Mutating a minibinder against Sm protein G

An isoleucine on a strand of Sm protein G, from Bigelowiella natans, offers a binder both backbone hydrogen bonds and a hydrophobic side chain. The starting 77-residue minibinder pairs a strand with it and rests two helices nearby. Every structure and outcome here is computed, and nothing is measured.

Target: MSIKINIPDLKLFMEEEIQIQLKNKLCLKGTLRGFDQFLNIVLEKSSYSKESNYFDILIVRGNSIISVSKL

Starting design, the initial running best: QPIDLTAEEFAALSAEEMAELFQEVFKKSPGKLPIGIIGGPNDDFFNLPPEERIKVLVEMSKSMKEFFVDLIKRVLQ

Problem 1. What would you expect binder mutations Leu57 to Ala and Phe68 to His to do to binding?

Solution. Weaken it greatly, by prediction. Both helical residues originally reach target Ile59, Leu57 only lightly. The variant has no reliable pose, but a smaller side chain and a more polar one plausibly erode hydrophobic packing.

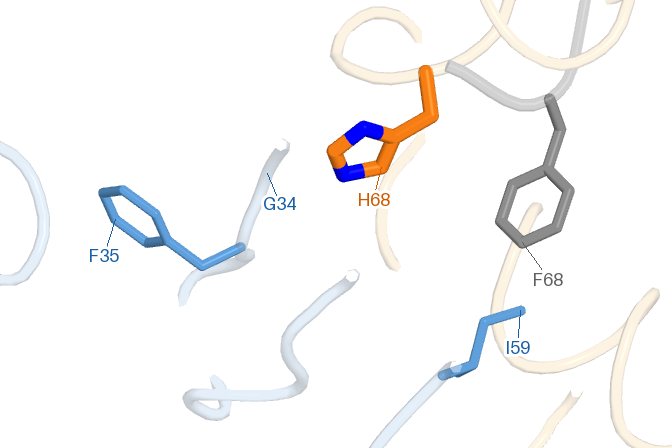
Phe68 to His on the earlier pose, with the old side chain gray, the new orange, and target Gly34, Phe35 and Ile59 blue. The close-ups each come from a single predicted structure, whose polar contacts are dashed; the text follows the consensus of the predictions, so the two can differ.

Problem 2. True or false: with Ser63 to Gly and Phe68 to Arg, the binder about equals the running best.

Solution. False; predicted binding is far worse. Binder Ser63 hydrogen-bonds to target Asp36, and Phe68 lies against target Ile59. The variant cannot be placed confidently; glycine may loosen the third helix, while arginine brings charge to a hydrophobic patch.

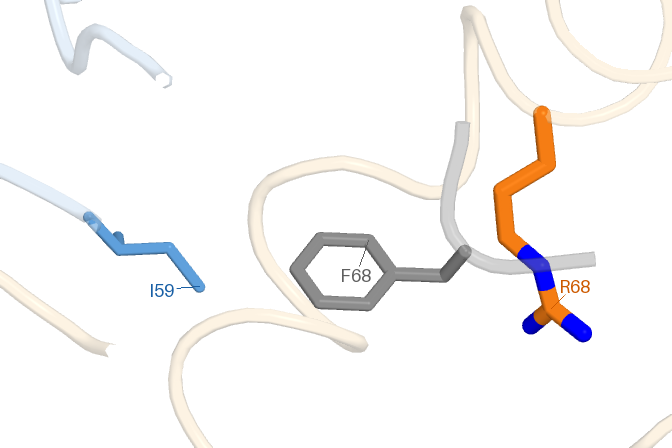
Phe68 to Arg on the earlier pose, with target Ile59.

Problem 3. Does binding get worse or better with binder mutations Leu71 to Val and Arg74 to Leu?

Solution. Worse, the prediction says. On the fourth helix, Leu71 grazes target Ile57 and Arg74 forms a salt bridge with target Glu44. Leucine cannot replace that charge, a possible cause, though the new pose is uncertain.

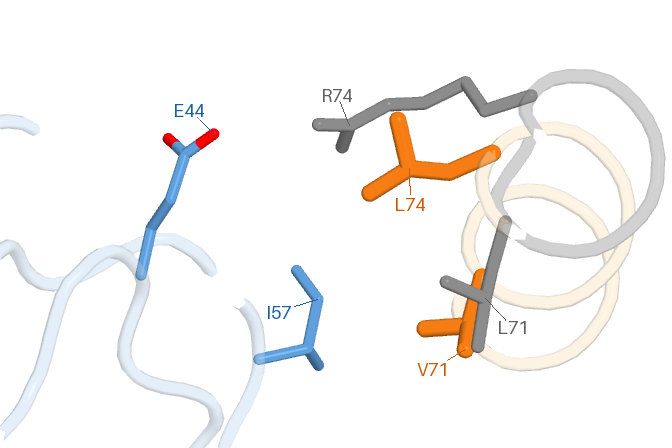
Arg74 to Leu and Leu71 to Val, with target Glu44 and Ile57.

Problem 4. Say whether binder mutations Pro34 to Arg and Ile38 to Val raise predicted binding.

Solution. They do, greatly, and both enter the running best. These strand positions keep their backbone pairing. Arg34 adds hydrogen bonds to target Asp56 and the backbone of target Tyr54, while Val38 retains target Leu58 but leaves Tyr48. The backbone NH that proline lacks may help, although neither mutation is tested alone.

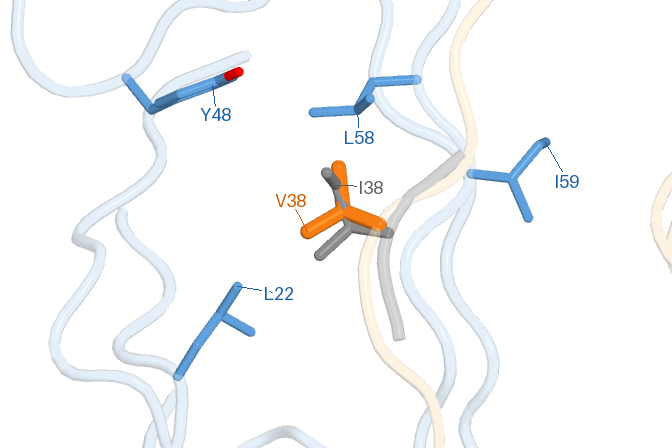
Ile38 to Val, with target Leu22, Tyr48, Leu58 and Ile59.

Problem 5. Does a binder with Glu20 to Arg and Ile37 to Val outperform the running best?

Solution. It is predicted to, and both mutations carry forward. Position 20, on the second helix, has no lasting target contact either way, and Val37 meets target Ile59 as isoleucine does. The contacts leave the gain unexplained.

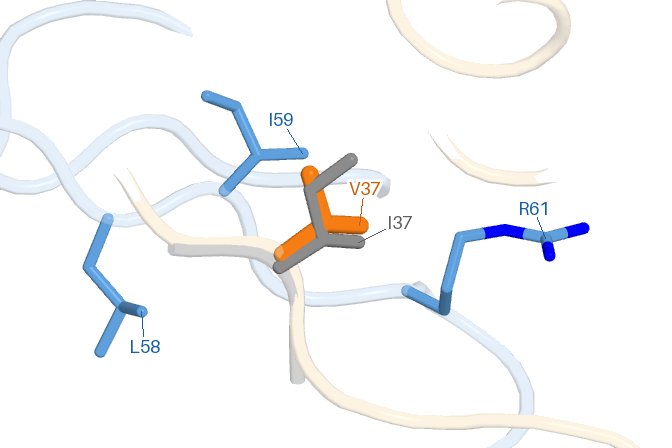
Ile37 to Val, with target Leu58, Ile59 and Arg61.

Problem 6. You need a binder at least as good as the running best. Does one with Gly39 to Ala and Gly40 to Lys qualify?

Solution. No, its predicted binding falls far short. In the loop after the strand, position 39 still brushes target Arg61 and Ser64, while position 40 moves from Ser64 to target Asn63. Despite gains elsewhere, binder Met60 loses target Ile41 and Val42. The loop may need glycine's flexibility.

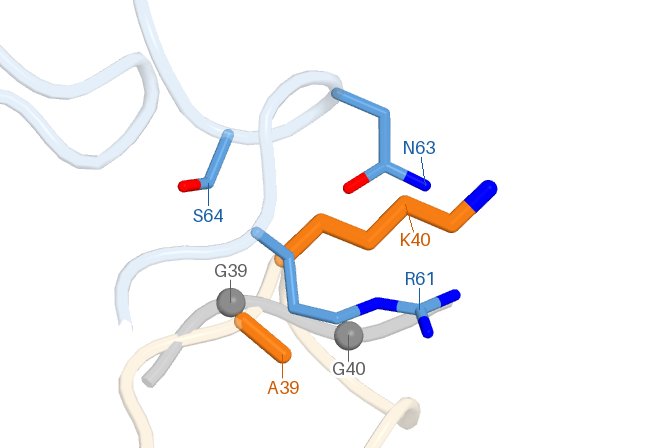
Gly40 to Lys and Gly39 to Ala, with target Arg61, Asn63 and Ser64.

Problem 7. How would you expect binder mutations Gly39 to Ala and Ser61 to Ala to affect binding?

Solution. They are predicted to weaken it. Ala39 keeps glycine's faint contacts with target Arg61 and Ser64, and helical binder position 61 stays off the interface, so the contacts offer no explanation.

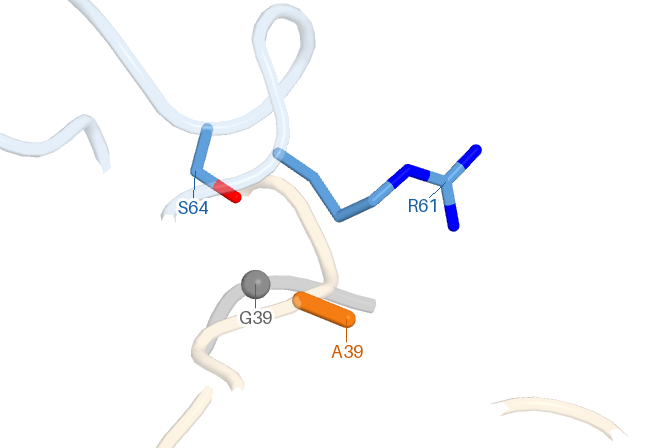
Gly39 to Ala, with target Arg61 and Ser64.

Problem 8. True or false: Gly39 to Ala and Leu57 to Met leave the binder level with the running best.

Solution. False; modelled binding is worse. Ala39 now presses against target Arg61, and Met57 keeps leucine's contact with target Ile59, but binder Glu59 loses target Phe38. Ala39 is common to three unfavorable steps, which casts suspicion on it without isolating it.

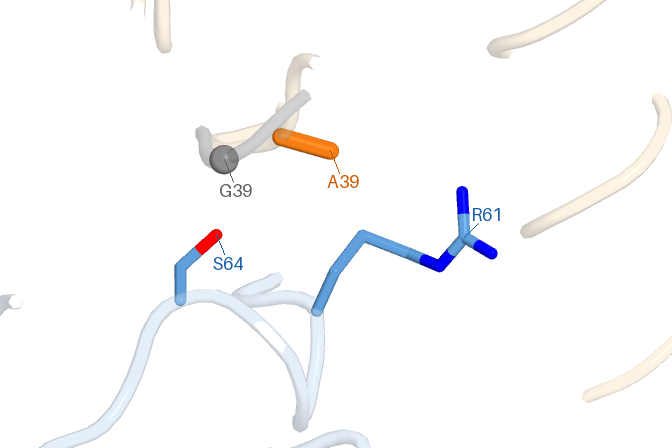
Gly39 to Ala, beside target Arg61 and Ser64.

Problem 9. Is binding worse or better with binder mutations Phe46 to Trp and Arg74 to Asn?

Solution. Much worse, as computed. Loop position 46 gives up target Leu26 and Tyr48, and position 74 loses its salt bridge to target Glu44. Tryptophan may be too bulky and asparagine is short and neutral, but their effects cannot be separated.

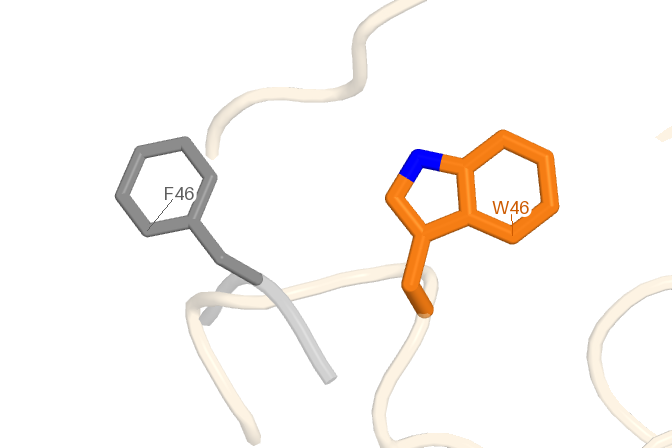
Phe46 to Trp, with the old binder laid onto the new pose and no target residue near enough to draw.

Problem 10. Say whether binder mutations Phe22 to Leu and Leu48 to Tyr raise binding.

Solution. They don't; predicted binding drops sharply. Neither original residue steadily touches the target, and the new loop tyrosine only skims target Arg61. Binder Phe46, Leu57 and Met60 each lose packing, suggesting an indirect effect through the binder's fold.

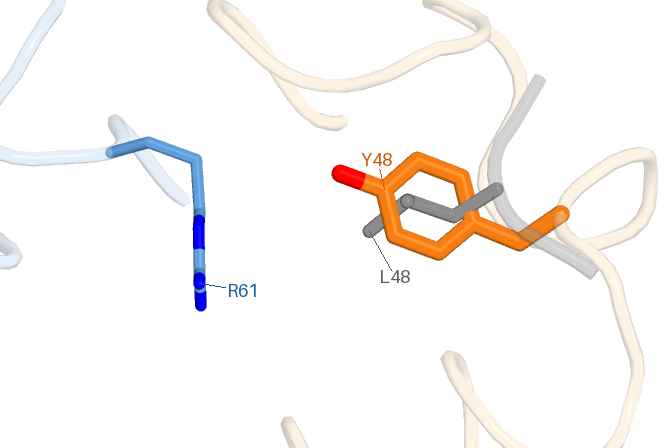
Leu48 to Tyr near target Arg61, with the old binder laid onto the new pose.

Problem 11. Does a binder with Asp4 to Asn and Val56 to Ser outperform the running best?

Solution. No, it is predicted to underperform. Position 4 stays clear of the target. On the third helix, Ser56 replaces valine's packing against target Arg61 with a hydrogen bond, while binder Glu59 and Met60 lose contacts. The polar bond may not repay the lost packing.

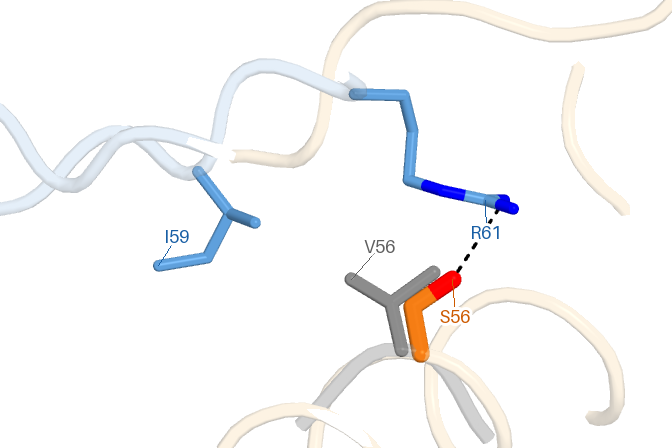
Val56 to Ser, with target Ile59 and Arg61.

Problem 12. With the running best as the bar, does a binder with Arg34 to Tyr and Phe46 to Tyr clear it?

Solution. No, it misses widely in the prediction. The original residues engage the target from Tyr54 to Ile57 and at Leu26 and Tyr48. No dependable pose emerges for the variant, so the cause is unclear.

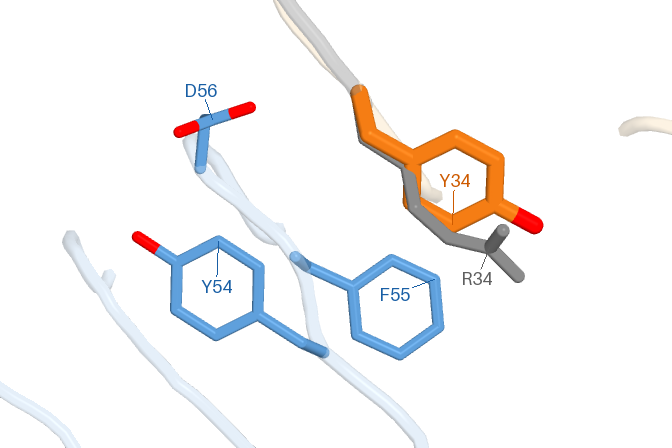
Arg34 to Tyr, with target Tyr54, Phe55 and Asp56.

Problem 13. What, if anything, should binder mutations Arg34 to Glu and Gly36 to Ala do to binding?

Solution. They are expected to weaken it severely. Strand pairing survives, but Glu34 loses the bond to target Tyr54, and Ala36 adds a methyl against target Phe55. Repulsion from target Asp56 or crowding along the strand could be responsible.

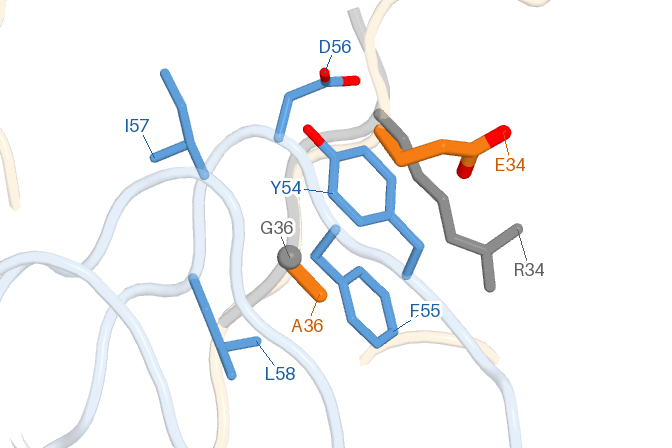
Arg34 to Glu and Gly36 to Ala, with target Tyr54 through Leu58.

Problem 14. True or false: a binder with Phe46 to Met and Leu57 to Phe about equals the running best.

Solution. True, by prediction, and the running best stands. Met46 lets go of target Leu26 and Tyr48, while Phe57 maintains the packing against target Ile59. New contacts, including a hydrogen bond from binder Asp43 to target Ser64, may compensate.

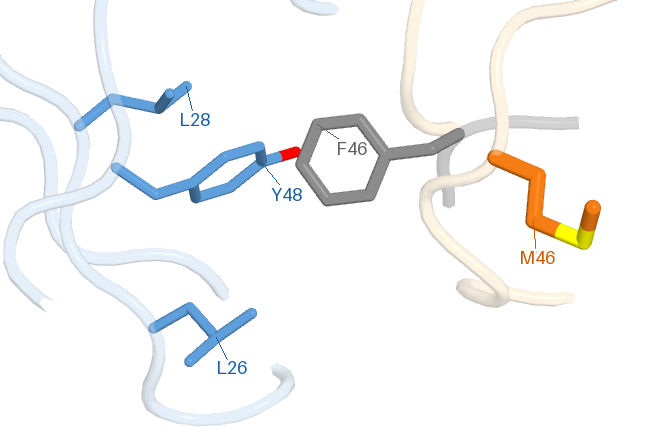
Phe46 to Met, with target Leu26, Leu28 and Tyr48.

Problem 15. Does binding get worse or better with binder mutations Arg34 to Met and Phe45 to Arg?

Solution. Neither, as modelled, so the mutations are not kept. Met34 preserves strand pairing without the bond to target Tyr54, which suggests that bond is dispensable. Position 45 trades target Leu22, Asn24 and Ser64 for a glancing contact with target Tyr48, perhaps offset by new backbone hydrogen bonds from its loop.

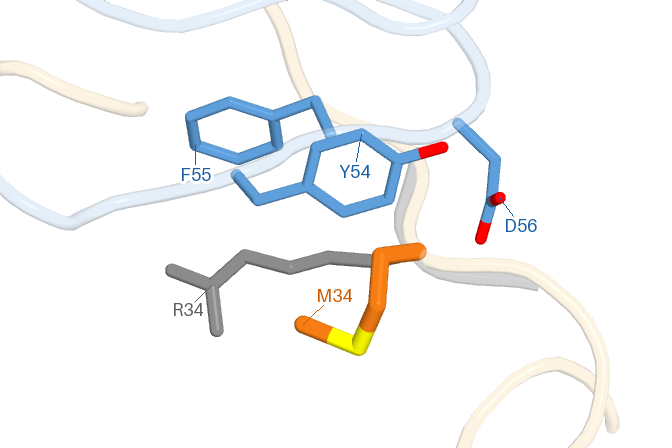
Arg34 to Met, with target Tyr54, Phe55 and Asp56.

Problem 16. Say whether binder mutations Leu33 to Lys and Ser63 to Val raise binding.

Solution. They don't; computed binding is much lower. Position 33 still lies against target Asp56, and position 63 shifts its faint contacts from target Phe35 and Asp36 to Asp36, Phe38 and Asn40. Binder Phe45, Leu57 and Glu59 lose packing, possibly because branched valine unsettles the third helix.

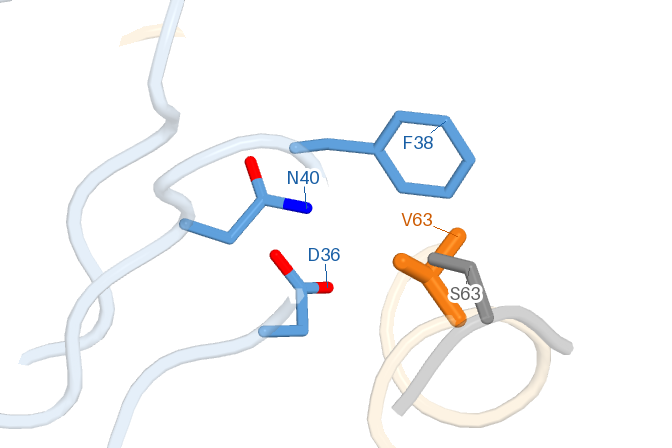
Ser63 to Val near target Asp36, Phe38 and Asn40, with the old binder laid onto the new pose.

The overall best comes from step 5 and is predicted to bind far better than the start, with a confidently modelled interface. It carries Glu20 to Arg, Pro34 to Arg, Ile37 to Val and Ile38 to Val.

Final design: QPIDLTAEEFAALSAEEMARLFQEVFKKSPGKLRIGVVGGPNDDFFNLPPEERIKVLVEMSKSMKEFFVDLIKRVLQ

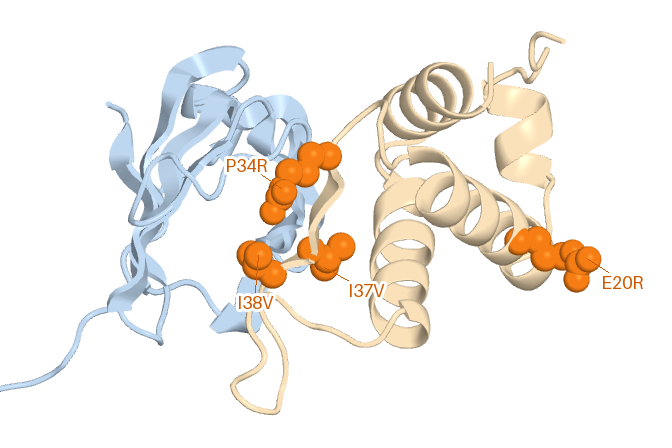
The final complex, with the target pale blue, the binder pale orange and the changed side chains as orange spheres.

The predictions favor a binder strand, positions 34 to 38, paired with the backbone of target Asp56, Ile57, Ile59 and Arg61. They favor arginine or possibly methionine at binder position 34, valines at 37 and 38, and glycines at 36, 39 and 40. Alongside, hydrophobic binder Leu57, Met60, Met64 and Phe67 cover the patch around target Val42 and Ile59, binder Val56 rests on target Arg61, and binder Arg74 pairs with target Glu44. The loop phenylalanines at binder positions 45 and 46 tolerate some substitution.

Because every mutation comes paired, the warnings are tentative. In the binder, the predictions disfavor glutamate or tyrosine at 34, larger aromatics at 46, polar residues at 56 or 68, glycine or valine at 63, and losing the charge at 74. Even changes off the interface, at 22 and 48 together, can carry a large predicted cost.